Student: An arginine sits in a loop of this site on gacX, a Rho GTPase-activating protein from Dictyostelium discoideum. How does the starting antibody Fv meet it?

The target sequence is: STVEEVNIPLFLHNGFKYIIQHGLGIEGIFRIAGTKDKVKQLQMQLDKGENIDYDASKVDPVDLADLMKIYFRELPDCLLQSDQYDHFISLLTLDRLGQIQKLRELVSSLRPENREMLKQLIWFLGRIAVNSTTNKMSEENLGLVWGPNLLWKGGKAVSTTDMMELMAGAGKIKLIVTLLIEEQEHVF

The starting Fv is: VH: QVQLVQSGAEVKKPGASVKVSCKASGYTFTSYYMHWVRQAPGQGLEWMGKIDPSDSYEIYNEKFKGKATMTSDTSASTAYMELSSLRSDDTAVYYCARGYDDTDAWFDYWGQGTTVTVSS VL: DIVMTQSPSTLSASVGDRVTITCKADENINSYLAWYQQKPGKAPKLLISDASKLQSGVPSRFSGSGSGTEFTLTISSLQPDDFATYFCQQYNSIPWTFGQGTKLEIK

Co-folded model of the target and the binder:
């Protein structure tokens, strides 16, 4: 099809491309901390509406990885939609086939914008995971890191003081995101 | 009350190995990184690396890759650091320290330190 | 690695004095700097995070300031309990690095 529509923010679209090109071999990508002053500079550019040319600026993929996590964490509501929290958590009581079927239902019920962004993000995380022998970021490791950025209770953005509440559910959310990555061909 | 209690002092010969333990209490062990910091006699502090106890993911300062191995046991709320092929310049006090999160890597609670002495 | 340089290496002062310790980074670290106090035979104790944020339980006579590459720790009226070695630490980029320390001695 020739229907090409960027349904996600341009910085994410170009950022996924940039990390696939330059970051798949980086040990601990998304796990190791970026250089904070550089991440803040990138965030300020986005806040001003500036387009970032990652190649021209020679952006460190680790810094860009932190920026992406910050973007999702700062959404007004989490990508998987906080009112669906209990539904997502409850799928963990099912066997593997039931989990996949329930996950497909929950994903299809997301707002279309969230579903498209999730699909592209999960595809991107799958690209990282296939290189896990080099970068040490398996589906499970990515699930751990991305879980708190994608799903939380309540409708408010996650703040520093809310990190303790996020950590209380982190193990379950990790499993859900891991399943999304592992079974994306059956879920999307 | 957050506490980090380390194993006792060790005296080792060159070529040996040593495993230092750090038992955590008063918080959810798997929710924070555990860091290891070295202080040689009369010298400053050196960050050696960290482990995430939730999945045993390790990140090392390049200087200590191959020298230090960090592990954890979540059922015992205990982190470990093993030093291999000890030399006299490995003589130092080794601290475990709790890190707040990935983005704020200051250390709010420290163990009491474990002195490792390497002498023939 | 970001090199953190403290000055002075040793500082002699009396109870009641105002003392200032300087920490300099060889690169911009914004405000990603912490200060620690260490007494002989003891672990470091966190005093300040984010260059100026005083930690709970730390006396208000301690304050921190600075951003970019130059930072100060100030003790407004020195008490007997304050004689110790002080370290700065950057957490802008891995590896995290510490200054070499400033020993604060009784005059």
């Amino acid at each position: 099809s020739t229907v090409e529509e960027v349904n996600i923010p341009l910085f994410l679209h170009n950022g996924f491309k940039y990390i696939i090109q330059h970051g798949l071999g980086i040990e601990g990508i998304f796990r190791i901390a970026g250089t904070k002053d550089k991440v803040k500079q990138l965030q300020m550019q986005l806040d001003k509406g500036e387009n970032i040319d990652y190649d021209a600026s020679k952006v460190d993929p680790v810094d860009l990885a932190d920026l992406m996590k910050i973007y999702f964490r700062e959404l007004p509501d989490c990508l998987l939609q906080s009112d669906q929290y209990d539904h997502f958590i409850s799928l963990l009581t099912l066997d593997r086939l039931g989990q996949i079927q329930k996950l497909r239902e929950l994903v299809s019920s997301l707002r279309p914008e969230n579903r498209e962004m999730l699909k592209q993000l999960i595809w991107f995380l799958g690209r990282i995971a296939v290189n896990s022998t080099t970068n040490k970021m398996s589906e499970e490791n990515l699930g751990l890191v991305w879980g708190p950025n994608l799903l939380w209770k309540g409708g408010k953005a996650v703040s520093t003081t809310d990190m303790m509440e996020l950590m209380a559910g982190a193990g379950k959310i990790k499993l859900i995101v891991t399943l999304l990555i592992e079974e994306q061909e059956h879920v999307f | 009350q957050v506490q980090l209690v380390q194993s006792g002092a060790e005296v080792k010969k060159p070529g040996a190995s040593v495993k230092v333990s750090c038992k955590a209490s008063g918080y959810t062990f798997t929710s924070y990184y555990m860091h290891w910091v070295r202080q040689a006699p009369g010298q400053g502090l050196e960050w050696m690396g960290k482990i995430d106890p939730s999945d045993s993911y390790e990140i090392y300062n390049e200087k200590f890759k191959g020298k230090a191995t960090m592990t954890s046991d979540t059922s015992a709320s205990t982190a470990y650091m093993e030093l291999s092929s000890l030399r006299s310049d490995d003589t130092a006090v080794y601290y475990c320290a709790r890190g707040y999160d990935d983005t704020d890597a200051w250390f709010d609670y420290w163990g009491q330190g474990t002195t490792v002495t390497v002498s023939s | 690695d970001i090199v953190m340089t403290q000055s002075p290496s040793t500082l002699s002062a009396s109870v009641g004095d105002r003392v200032t310790i300087t920490c300099k980074a060889d690169e911009n670290i914004n405000s990603y700097l912490a200060w620690y106090q260490q007494k002989p035979g003891k672990a470091p104790k966190l005093l300040i995070s984010d260059a100026s944020k005083l930690q709970s339980g730390v006396p208000s006579r301690f304050s921190g300031s600075g951003s970019g590459t130059e930072f100060t720790l100030t003790i407004s009226s020195l008490q007997p309990d304050d004689f110790a070695t002080y370290f700065c630490q950057q957490y802008n980029s891995i590896p995290w690095t510490f200054g070499q320390g400033t020993k604060l001695e009784i005059k």

Tutor: Every complex here is modelled, and every binding outcome is a prediction from those models, not a measurement. H: and L: mark the heavy and light chains, each numbered sequentially, and target residues have no prefix.

That arginine is Arg31. In CDR-H2, H:Asp52 and H:Asp55 form salt bridges with it, while H:Tyr57 lies against it. The light chain covers nearby Thr35, Lys36 and Asp37.

Student: What does L:Tyr32Gln do?

Tutor: This CDR-L1 tyrosine rests against Lys36. Replacing it is expected to hurt badly, and the mutant has no reliable placement on the target. The ring probably offers the lysine's long carbon chain a flat surface that glutamine cannot supply.

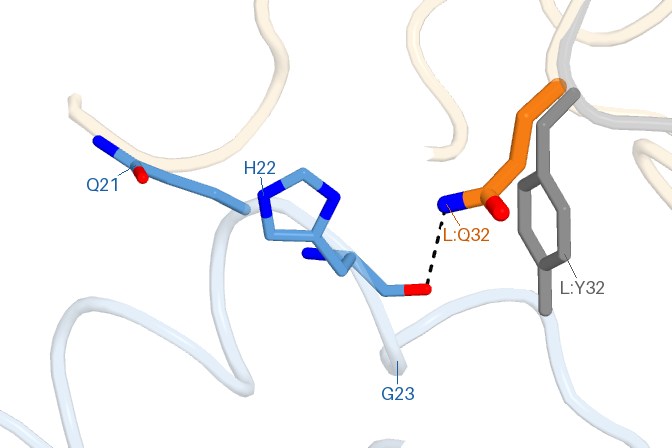
L:Tyr32Gln is shown with the old binder overlaid on the new pose, the old side chain gray, the new one orange, and target Gln21, His22 and Gly23 blue. Here and below, any dashes link polar atoms that lie close in one sampled model; the discussion ignores those that don't recur across predictions.

Student: What about H:Lys50Met?

Tutor: H:Lys50, in CDR-H2, has no lasting contact with the target. Even so, methionine is expected to hurt greatly, leaving the binding mode uncertain. Removing the positive charge is apparently not enough to improve this position.

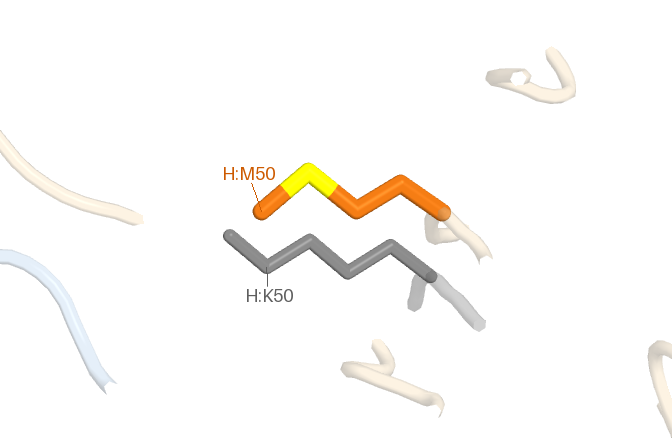
H:Lys50Met is shown, with no target residue close enough to draw.

Student: And H:Lys50Tyr?

Tutor: It replaces the same lysine, which holds nothing on the target, and it too is expected to hurt severely. No dependable complex emerges, so contacts cannot explain why. The start remains the running best.

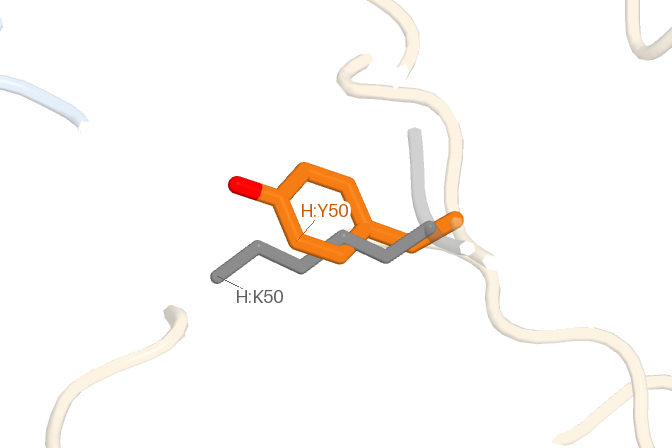
H:Lys50Tyr appears without any nearby target residue.

Student: How does H:Lys50Trp compare?

Tutor: Again there is no lysine contact to lose. Tryptophan is expected to help, and this mutant becomes the running best. The indole lies against Arg31, while H:Tyr57 gains a hydrogen bond to the Lys136 backbone and contacts with Met137 and Asn141. Broad aromatic faces suit arginine, and the double ring may reach it in a way that methionine and tyrosine cannot.

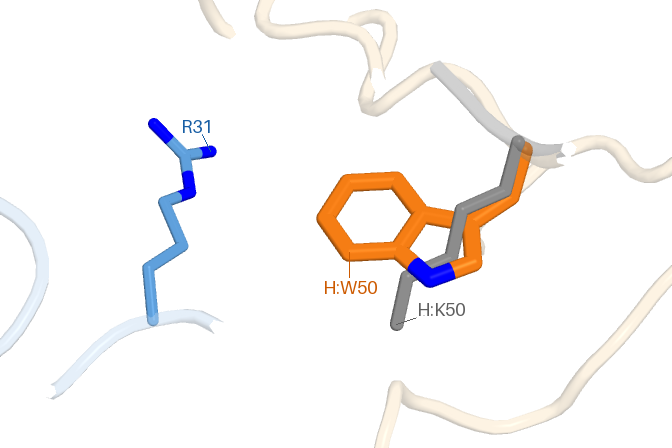
H:Lys50Trp is shown with target Arg31.

Student: What happens with H:Glu58Ala?

Tutor: This CDR-H2 glutamate has no regular partner on the target, and alanine is expected to make little difference. The binder shifts: H:Thr30 and H:Tyr32 gain hydrogen bonds with Lys174 and Met167 respectively, and H:Tyr33 meets Arg31, but H:Tyr57 loses its recent contacts. Gains and losses may cancel, and the change is not kept.

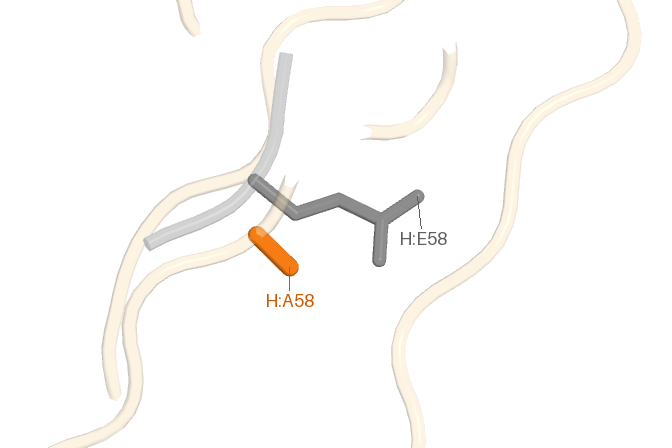
H:Glu58Ala is shown, with no target residue in drawing range.

Student: And H:Glu58Asp?

Tutor: Shortening that same unengaged glutamate is expected to help, so aspartate joins the running best. It forms a salt bridge with Lys136 and also hydrogen bonds to it through its own backbone. Since alanine has no charge and glutamate makes no steady bridge, the benefit probably depends on exactly where the charge sits.

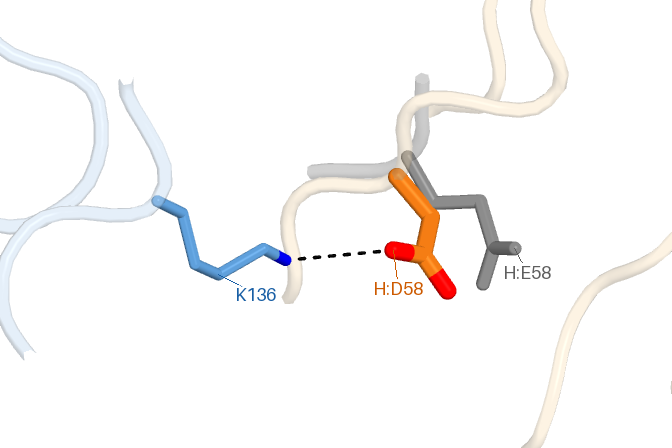
H:Glu58Asp is shown with target Lys136.

Student: Next door, what does H:Tyr57His do?

Tutor: The tyrosine touches Arg31, Lys136, Met137 and Asn141, and hydrogen bonds to the Lys136 backbone. Histidine is expected to hurt a great deal, with no trustworthy pose. Its smaller, more polar ring probably cannot span those residues.

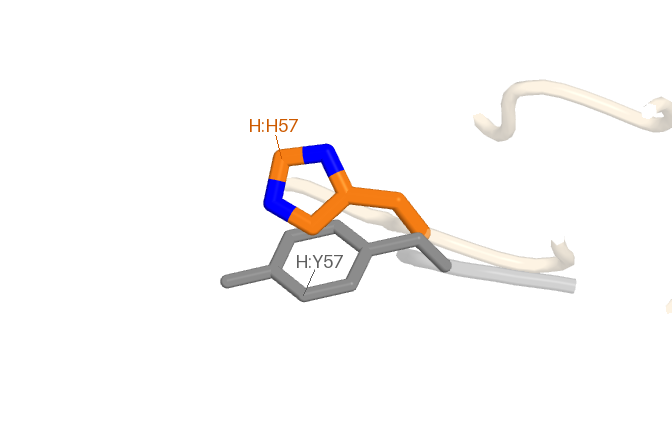
H:Tyr57His is shown with the old binder overlaid on the new pose and no target residue near enough to draw.

Student: What about H:Thr103Trp, in CDR-H3?

Tutor: The threonine hydrogen bonds to Lys36 through its backbone. Tryptophan is expected neither to help nor to hurt, so threonine stays. The backbone bond survives and the indole leans on Lys36, but L:Ser93 loses its hydrogen bond to Thr35, which may offset the added packing.

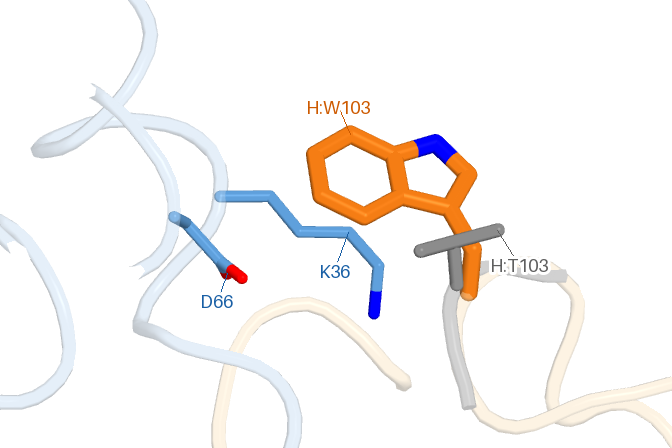
H:Thr103Trp appears with target Lys36 and Asp66.

Student: How does L:Ser93Asp fare?

Tutor: In the running best, this CDR-L3 serine sits against Thr35 and hydrogen bonds to it. Aspartate is expected to hurt sharply, and the model cannot place the mutant with confidence. A larger, charged group may fit poorly where a small hydroxyl approaches the target so closely.

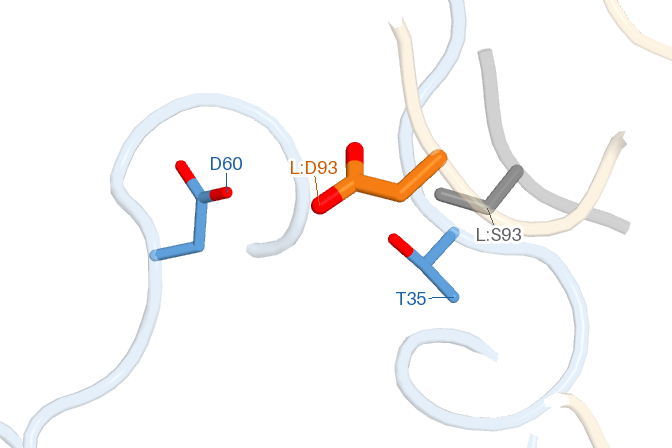
L:Ser93Asp is shown with target Thr35 and Asp60.

Student: And H:Tyr57Leu?

Tutor: This removes the ring linking Arg31 with Lys136, Met137 and Asn141. Leucine is expected to hurt heavily, again without a convincing pose. Taken with histidine, it suggests that neither hydrophobicity nor a small aromatic ring is enough, and that tyrosine's length and hydroxyl may both matter.

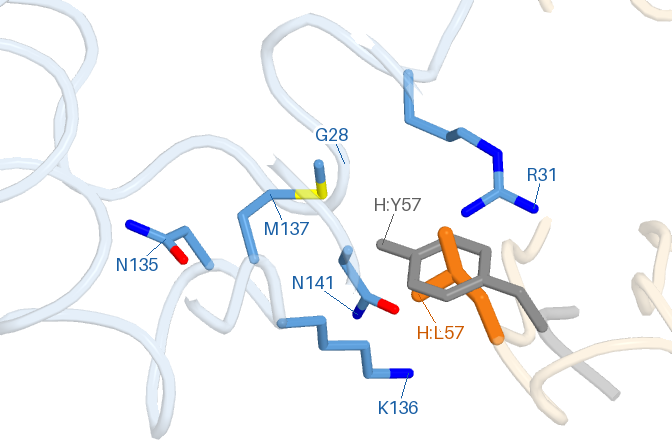
H:Tyr57Leu is shown with target Gly28, Arg31, Asn135, Lys136, Met137 and Asn141.

Student: What does H:Thr103Tyr give?

Tutor: Threonine offers only its backbone bond to Lys36. Tyrosine is expected to help and is carried forward. It nestles against Ala33 and Lys36 and hydrogen bonds to Asp66, while the backbone of H:Asp102 now bonds to Lys36. Tryptophan also supplies a ring without a predicted gain, so the likely advantage is a hydroxyl placed within reach of Asp66.

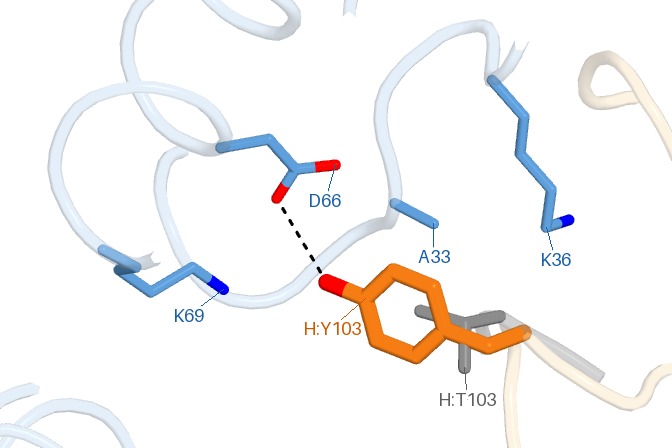
H:Thr103Tyr appears with target Ala33, Lys36, Asp66 and Lys69.

Student: What about the pair H:Asp58Asn/L:Asn30Ser?

Tutor: In the model of the current running best, H:Asp58 only grazes Glu27, so its Lys136 bridge is not a constant feature. L:Asn30, in CDR-L1, brushes Asp37 and Lys40. Together the changes are expected to hurt, and neither is kept.

H:Asn58 finds no steady partner, and L:Ser30 stays at the fringe of Asp37 and Lys40. H:Asp102 loses its hold on Ala33 and Lys36, which may outweigh new contacts from H:Thr28 to Met167, H:Tyr103 to Lys36 and L:Asn28 to Asp37. The cost cannot be assigned to either change alone.

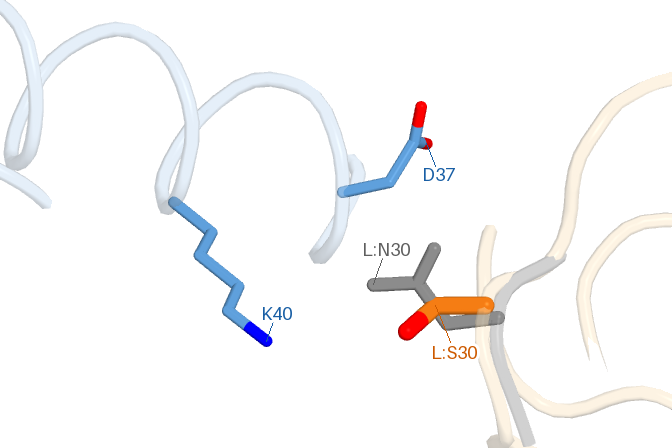
L:Asn30Ser is shown with target Asp37 and Lys40.

Student: How does H:Tyr103Val turn out?

Tutor: The tyrosine covers Ala33 and Lys36 and bonds to Asp66. Valine is expected to hurt greatly, so tyrosine remains. Valine still touches Lys36 and bonds to it through the backbone, but does not reach Asp66. H:Asp102 loses its Ala33 packing and Lys36 bond, and L:Asn92 loses a bond to Asp37.

New bonds from L:Asn28 and L:Asn30 to Asp37, and a contact between H:Ile59 and Glu27, apparently do not compensate. A short, branched side chain probably leaves this space underfilled.

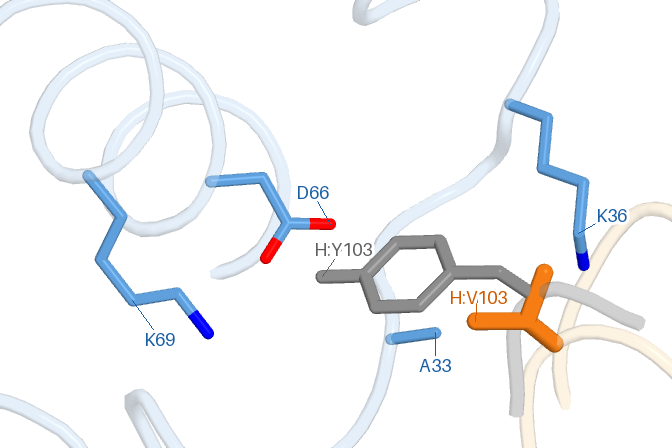
H:Tyr103Val is shown with target Ala33, Lys36, Asp66 and Lys69.

Student: And H:Asp52Tyr/H:Ile59Tyr?

Tutor: Both sit in CDR-H2, where H:Asp52 forms a salt bridge with Arg31 and H:Ile59 rests on Ile32. This mutant is expected to hurt, leaving the running best unchanged. H:Tyr52 meets Leu144 in place of Arg31, and H:Tyr59 keeps the Ile32 contact.

Around them, H:Asp55 picks up Asn141 and Leu144. H:Tyr57 trades its bond to the Lys136 backbone for one to Gly28 and leaves Asn141, while H:Asp102 loses its bond to Ala33. The missing salt bridge is a plausible cause, though the pair does not isolate it.

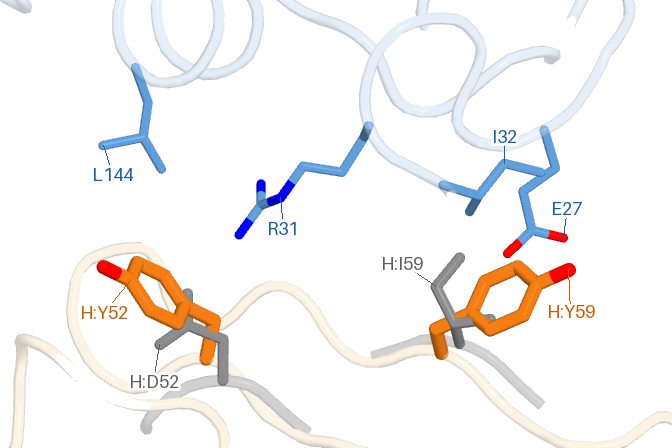
H:Asp52Tyr/H:Ile59Tyr appears with target Glu27, Arg31, Ile32 and Leu144.

Student: What about H:Ile59Tyr/L:Asn30Asp?

Tutor: The isoleucine rests on Ile32, and the asparagine only skims Asp37 and Lys40. This combination is expected to help and becomes the running best. H:Tyr59 spans Glu27 and Ile32, L:Asp30 forms a salt bridge with Lys40, and L:Asn28 gains a hydrogen bond to Asp37.

L:Asp30 also presses against Asp37, bringing like charges together. The bridge and wider packing may outweigh that repulsion, but neither change can take the credit alone.

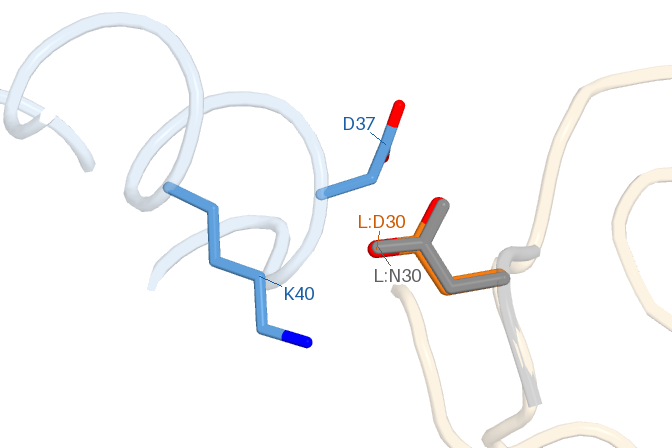
L:Asn30Asp is shown with target Asp37 and Lys40.

Student: Which design is best overall?

Tutor: The one carrying H:Lys50Trp/H:Glu58Asp/H:Ile59Tyr/H:Thr103Tyr/L:Asn30Asp. Together these changes are expected to help greatly relative to the start, and the interface is modelled with confidence.

Its sequence is: VH: QVQLVQSGAEVKKPGASVKVSCKASGYTFTSYYMHWVRQAPGQGLEWMGWIDPSDSYDYYNEKFKGKATMTSDTSASTAYMELSSLRSDDTAVYYCARGYDDYDAWFDYWGQGTTVTVSS VL: DIVMTQSPSTLSASVGDRVTITCKADENIDSYLAWYQQKPGKAPKLLISDASKLQSGVPSRFSGSGSGTEFTLTISSLQPDDFATYFCQQYNSIPWTFGQGTKLEIK

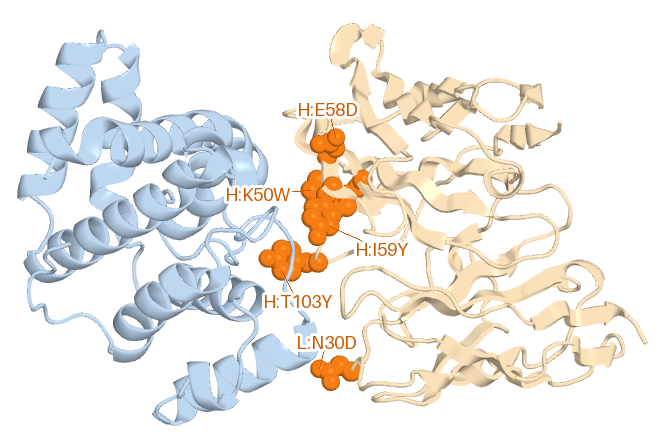
The whole final complex is shown with the target pale blue, the binder pale orange and the side chains that differ from the start as orange spheres.

Student: So what does this target want from a binder?

Tutor: The predictions favor acids and aromatic rings around Arg31. H:Asp52 and H:Asp55 pair with its charge, and H:Tyr57 links it to Lys136, Met137 and Asn141. H:Trp50 is the preferred residue among those compared there, although its Arg31 contact is not evident in the final model. Alongside, H:Tyr59 covers Glu27 and Ile32.

Lys36 is the other anchor. It favors the rings of L:Tyr32 and H:Tyr103, with backbone hydrogen bonds from H:Asp102, L:Tyr91 and L:Asn92. H:Tyr103 also bonds to Asp66 and Lys69, and the small hydroxyl of L:Ser93 suits Thr35. Further salt bridges join H:Asp58 to Lys136, L:Asp30 to Lys40 and framework H:Lys65 to Glu27.

The predictions argue against smaller replacements for L:Tyr32, H:Tyr57 and H:Tyr103, against methionine or tyrosine in place of H:Trp50, and against aspartate in place of L:Ser93. Less certainly, they also argue against giving up the charge of H:Asp52 or H:Asp58.